Student: What chemical problem does this site on the DUF779 domain-containing protein from Curtobacterium pose?

Tutor: Its strands and loops mix greasy side chains with acidic ones and exposed backbone, so a binder must cover hydrocarbon without stranding polar groups. All structures and binding effects here are computed, not measured, and may be mistaken.

Student: The target is: MKSIEALRMPRPGERAIVDALADVAQGESTNALRQQAATMLVAANCGCGCGSFNVSLTEPVPAAAAEEVPTLVSSEPAIEVLPVFSPSGRLASVEVTYFLDEARGVPAPGSLMLGPSG

The starting 68-residue minibinder is: QRIYQYFKEQLKNSDVETPEEVEEWMEERLEDYEEWLISQGYSEEYREYAVSLMRRFLRLGLEARLNQ

Backbone model:
Amino acid sequence: MKSIEALRMPRPGERAIVDALADVAQGESTNALRQQAATMLVAANCGCGCGSFNVSLTEPVPAAAAEEVPTLVSSEPAIEVLPVFSPSGRLASVEVTYFLDEARGVPAPGSLMLGPSG
Amino acid sequence: QRIYQYFKEQLKNSDVETPEEVEEWMEERLEDYEEWLISQGYSEEYREYAVSLMRRFLRLGLEARLNQ
């Protein structure tokens, strides 16, 4: 945990993207991820411009079932927003990847659609 | 997470051109990822989840490149 930048409050874009993931989650994971989002701290961006961030949950919050939370994607530009959960069902990071273009930070949720089921 | 950055770089540097090459490349990378997950002490159940995420990630990246 200490090899990353200092923890901070999430920026509006970071909060918006986690809220969007919660909105598309299934079952009890919608509520769980919303509660995780409400209390999360994030690591400062790495300076690469990608928009990816690490998440720290400092309060007791319900676990999500990772299979209930899909990814969000865009085809133009080609983007994936990927929530990565710990074994305990707590959000550990949000990986934002621009596959073909220069990274432009966290995309707006309205520009994304449900990714393929896995 | 630094492991995803590593595989993003592998995607960028790949030069696969055919469906057979794509599948072979992807499976080789996923074997590398599972070895890494084992080295980190993750359970088999978690590794299945993590590998399925990485497979989807790599496939999306390769398809985006091949379709531009």

Round one puts tryptophan in place of the binder's Tyr46. What happens?

Tutor: Tyr46 hydrogen-bonds to the target's Phe85 backbone and rests against Ser86 and Pro87. The mutation is a large predicted loss. Tryptophan adds contact with the target's Ala66 but drops the hydrogen bond, which extra surface apparently cannot replace.

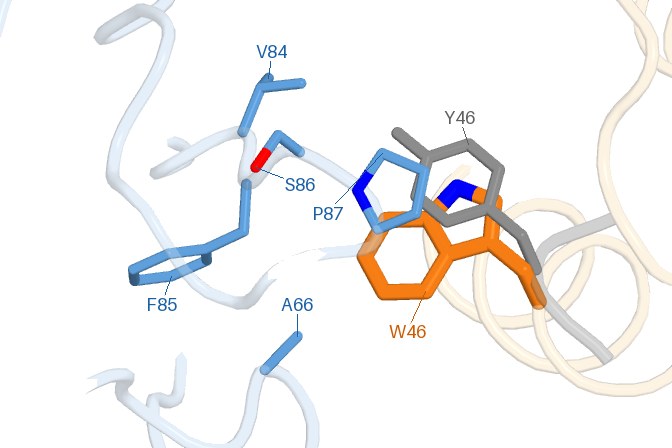
Tryptophan in place of Tyr46 near Ala66 and Phe85 to Pro87, with the old side chain gray, the new orange and target residues blue. Throughout, dashed lines are the polar contacts of just the one model drawn; a bond that most other predictions lack is treated as absent in the text.

Student: What about glutamine in place of Leu53?

Tutor: Leu53 lies against the target's Leu82. Glutamine is expected to enhance affinity, and it enters the working design. It keeps that contact and hydrogen-bonds to the target's Pro83 backbone, probably satisfying a polar group that leucine cannot.

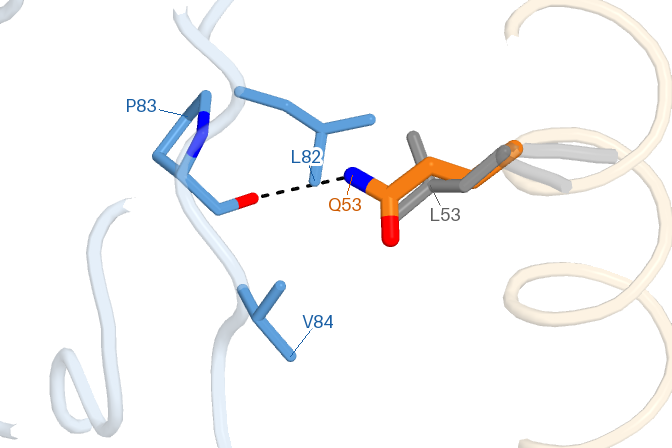
Glutamine in place of Leu53, beside the target's Leu82, Pro83 and Val84.

Student: And histidine in place of Tyr4, with leucine in place of Phe57?

Tutor: Tyr4 covers the target's Leu82, Val84 and Glu95, while Phe57 covers Leu82, Thr97 and Phe99. The calculation strongly disfavors the pair, and no reliable complex emerges. Both side chains shrink, perhaps uncovering the greasy patch, but their effects cannot be separated.

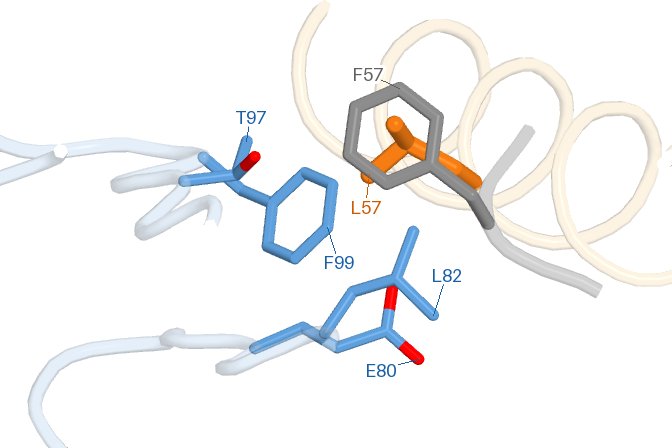
Leucine in place of Phe57, near the target's Leu82, Thr97 and Phe99.

Student: How does methionine in place of Tyr46 fare?

Tutor: The tyrosine still bonds to the target's Phe85 backbone and touches Pro87. Methionine is far inferior by the score. It keeps only the Pro87 contact, and the binder's Gln53 loses its backbone bond. The binder's Tyr42 takes over bonding to Phe85, seemingly without making up the difference.

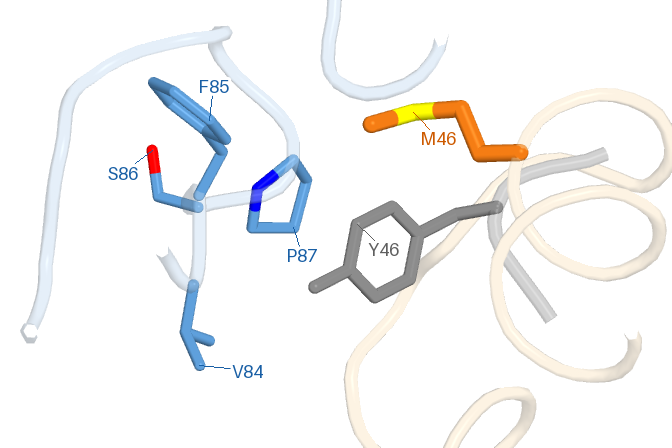
Methionine in place of Tyr46, beside the target's Val84 to Pro87.

Student: What of phenylalanine in place of Leu11?

Tutor: Leu11 meets the target's Phe99. This mutation is expected to reduce affinity sharply. The new ring touches the same residue, so the contacts leave the result unexplained.

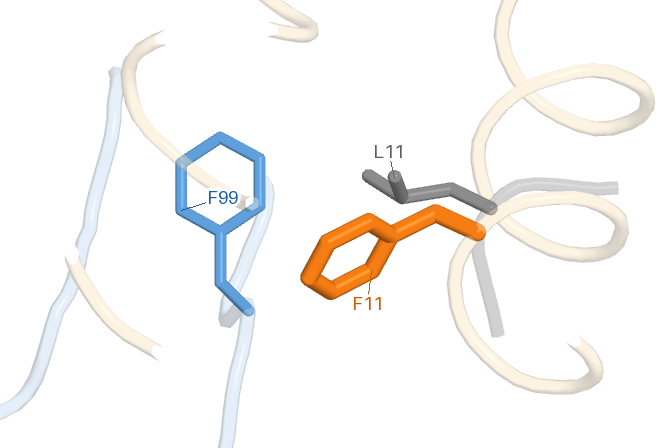
Phenylalanine in place of Leu11, next to the target's Phe99.

Student: Suppose we have leucine in place of Gln1 and histidine in place of Tyr4?

Tutor: Gln1 bonds through its backbone to the target's Glu95, and Tyr4 covers Leu82, Val84 and Glu95. The predicted loss is large, with no trustworthy placement of the binder. Histidine 4 has now appeared in two such pairs, which casts suspicion on it without isolating it.

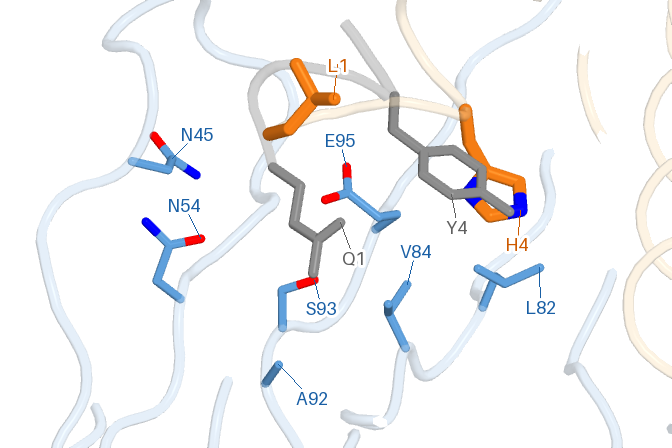
Leucine in place of Gln1 and histidine in place of Tyr4, near the target's Leu82, Val84 and Glu95.

Student: Round seven has phenylalanine in place of both Leu11 and Arg56.

Tutor: Leu11 touches the target's Phe99, and Arg56 lies along Ser117 and Gly118. The combination is heavily disfavored by the calculation, and its position is uncertain. Phenylalanine 11 is already costly alone, so we learn little about position 56.

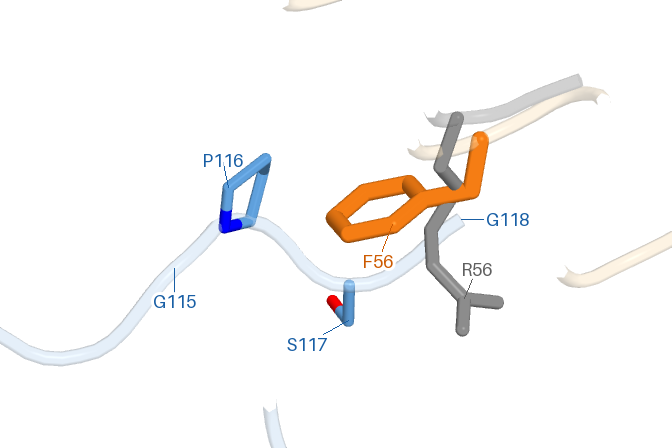
Phenylalanine in place of Arg56, overlaid on the earlier pose near the target's Pro116 to Gly118.

Student: What does methionine in place of Lys8 do?

Tutor: Lys8 forms a salt bridge with the target's Glu95, hydrogen-bonds to Ser52 and the Val96 backbone, and touches Thr97. Methionine is expected to reduce affinity greatly, leaving no dependable pose. It has similar length but no charge or hydrogen-bond donor, so the amine probably matters.

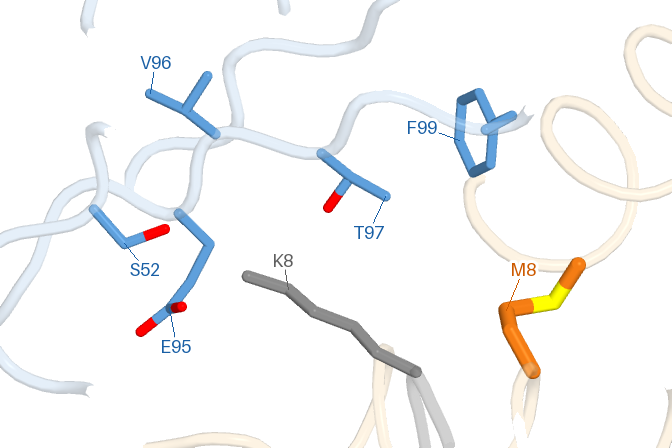
Methionine in place of Lys8, overlaid on the earlier pose near the target's Ser52 and Glu95 to Thr97.

Student: Now serine in place of Tyr42, leucine in place of Arg56 and tyrosine in place of Phe57?

Tutor: On the target, Tyr42 touches Pro87, Arg56 touches Ser117 and Gly118, and Phe57 touches Leu82, Thr97 and Phe99. By the score, this trio is much inferior. No convincing complex forms, and the lost ring, lost charge or added hydroxyl could each be responsible.

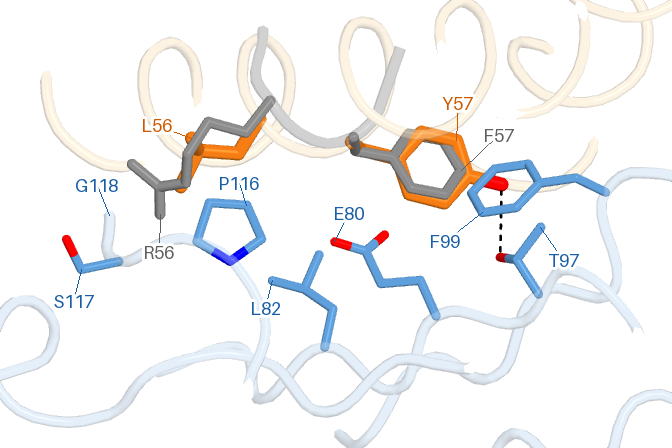
Tyrosine in place of Phe57 and leucine in place of Arg56, near the target's Leu82, Phe99 and Ser117.

Student: And phenylalanine in place of Tyr4, glutamate in place of Leu11 and isoleucine in place of Leu60?

Tutor: Tyr4 sits on the target's Leu82, Val84 and Glu95, Leu11 on Phe99, and Leu60 on Glu80 and Phe99. Together they bring a steep predicted loss and no credible pose. Putting an acid against Phe99 is one possible cause.

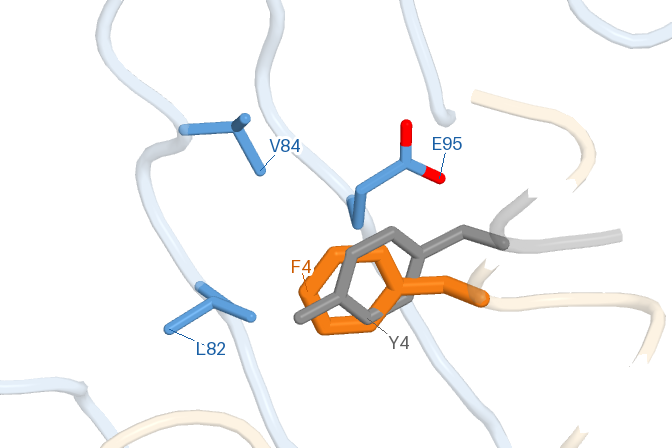
Phenylalanine in place of Tyr4, beside the target's Leu82, Val84 and Glu95.

Student: What about glutamate in place of Gln1, with lysine in place of Leu60?

Tutor: Gln1 has its backbone bond to the target's Glu95, and Leu60 contacts Glu80 and Phe99. The calculation strongly disfavors this pair and cannot place it reliably. The new glutamate might repel Glu95, though neither mutation is tested alone.

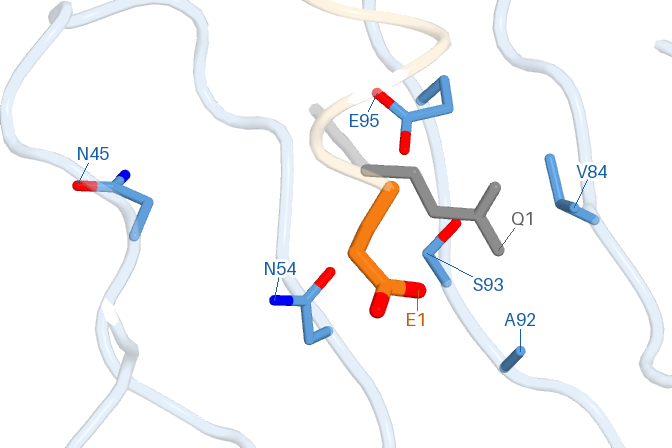
Glutamate in place of Gln1, near the target's Asn45, Asn54 and Glu95.

Student: Take lysine in place of both Arg56 and Leu60, plus valine in place of Ala64.

Tutor: Arg56 contacts the target's Ser117 and Gly118, Leu60 contacts Glu80 and Phe99, and Ala64 contacts Leu100. The result is a predicted loss. Val64 adds contact with Phe99, but Lys56 only grazes Ser117, and Lys60 keeps Phe99 while missing Glu80. Positive charge there evidently does not guarantee a salt bridge.

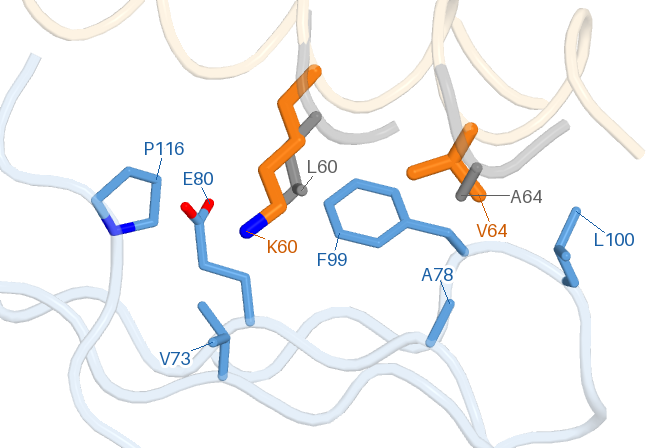
Lysine in place of Leu60 and valine in place of Ala64, near the target's Glu80, Phe99 and Leu100.

Student: How about histidine in place of Leu11, phenylalanine in place of Gly61 and tyrosine in place of Ala64?

Tutor: Leu11 touches the target's Phe99, Gly61 just brushes it, and Ala64 meets Leu100. Expected affinity falls sharply, and the pose is unresolved. Two large rings replacing tiny residues may crowd the interface.

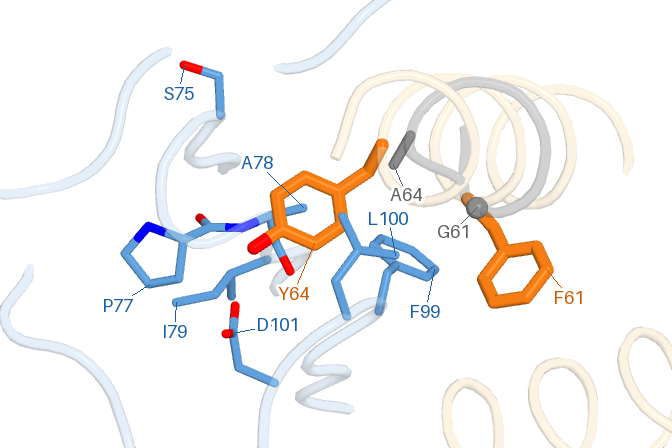
Tyrosine in place of Ala64 and phenylalanine in place of Gly61, overlaid on the earlier pose near the target's Phe99 and Leu100.

Student: Round fourteen pairs methionine in place of Tyr46 with arginine in place of Leu60.

Tutor: Tyr46 engages the target's Phe85 backbone and Pro87, while Leu60 rests on Glu80 and Phe99. The pair is superior by the score, and both join the working design. Met46 touches Pro87, and Gln53 again loses its bond. Arg60 keeps Phe99, forms a salt bridge with Glu80 and hydrogen-bonds to the target's Ser74 and Ile79 backbones. Since methionine alone is a predicted loss, arginine probably earns the credit, its branched tip serving several partners at once.

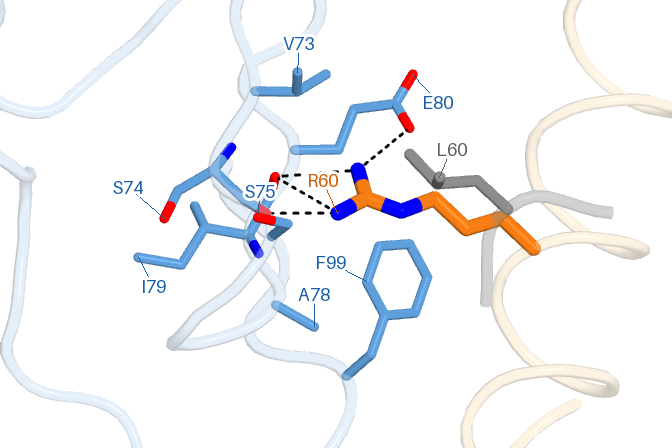
Arginine in place of Leu60, among the target's Ser74, Ile79, Glu80 and Phe99.

Student: What follows from leucine in place of Arg2, phenylalanine in place of Leu11 and lysine in place of Gln40?

Tutor: Arg2 hydrogen-bonds to the target's Asn45 backbone, while Leu11 and Gln40 only skim Phe99 and Pro87, respectively. This is a large predicted loss. Leu2 meets the target's Cys46 and Glu95, Phe11 has no lasting contact, and Lys40 still skims Pro87. The binder shifts, pulling Tyr4 off Leu82, Val84 and Glu95, which may explain the cost.

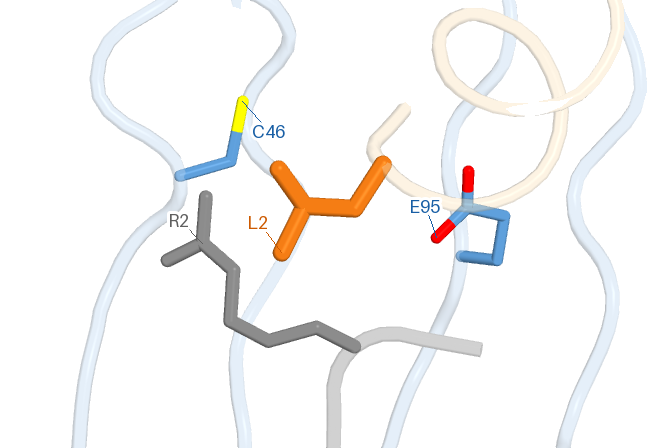
Leucine in place of Arg2 near the target's Cys46 and Glu95, with the old binder overlaid on the new pose.

Student: And serine in place of Arg2?

Tutor: Arg2 has that bond to the target's Asn45 backbone. Serine is disfavored by the calculation. It bonds to Asn45 through its own backbone and also to Glu95, while the binder's Lys8 loses its bonds to Ser52, Glu95 and Val96. Perhaps so small a residue offers too little in exchange.

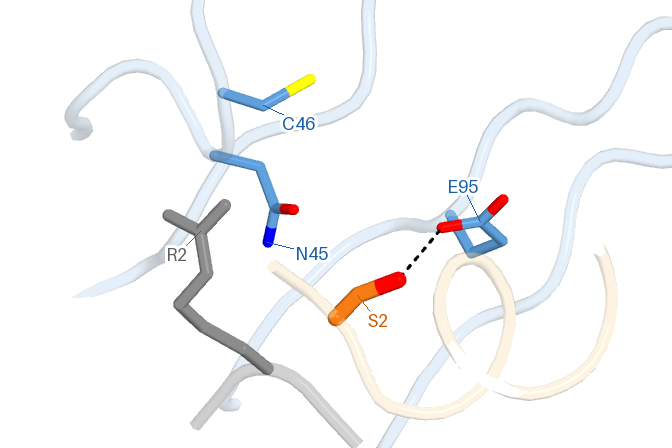
Serine in place of Arg2, beside the target's Asn45, Cys46 and Glu95.

Student: What about phenylalanine in place of Arg2, aspartate in place of Glu45 and tryptophan in place of Phe57?

Tutor: Arg2 bonds to the target's Asn45, Glu45 has no stable partner, and Phe57 lies on Thr97 and Phe99. The set is expected to enhance affinity, and all three are kept. Phe2 nestles among the target's Asn45, Cys46, Ser52, Phe53, Asn54 and Glu95. Trp57 covers Leu82, Thr97 and Phe99 and hydrogen-bonds to Thr97, while Asp45 stays unengaged. Lys8 gives up the same bonds as with serine, but the backbones of binder residues 3 to 5 now bond to Glu95. Both rings plausibly help, though neither is isolated.

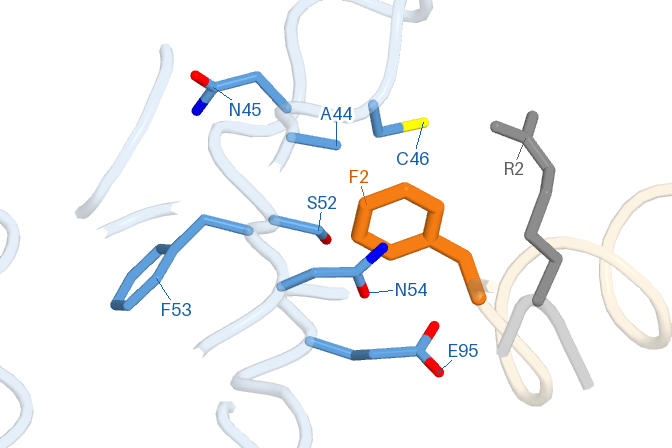
Phenylalanine in place of Arg2, among the target's Asn45, Cys46, Ser52 to Asn54 and Glu95.

Student: Which design comes out on top?

Tutor: This one, far superior to the start by the score, carries Phe2, Asp45, Met46, Gln53, Trp57 and Arg60: QFIYQYFKEQLKNSDVETPEEVEEWMEERLEDYEEWLISQGYSEDMREYAVSQMRRWLRRGLEARLNQ

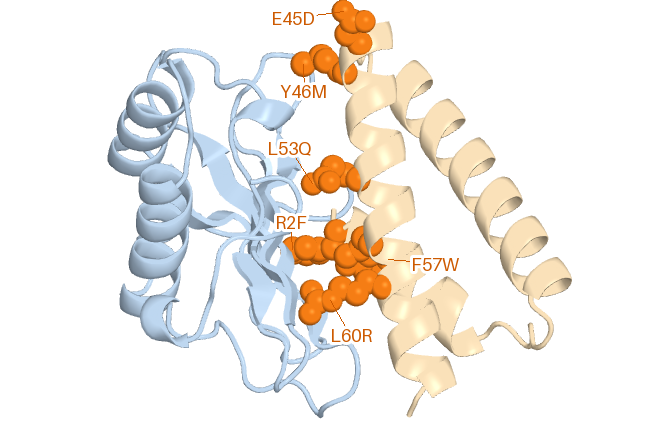
The final complex, with the target pale blue, the binder pale orange and side chains that differ from the start as orange spheres.

Student: So what does this target want?

Tutor: The predictions favor aromatic cover with well-placed hydrogen-bond donors. That means the binder's Phe2 near the target's Phe53, Tyr4 over Leu82 and Val84, and Trp57 across Thr97 and Phe99. The start of the binder's first helix offers backbone donors to the target's Glu95, Arg60 joins Arg56 at Glu80, and a tyrosine, finally Tyr42, bonds to the Phe85 backbone. Glutamine is favored over leucine at binder position 53, although its original bond does not persist.

The predictions argue against methionine at 8, phenylalanine at 11, serine at 2 and replacing Tyr46 on its own. Smaller side chains at 4 or 57 and bulky rings at 61 and 64 also look risky, though they appear only in combinations.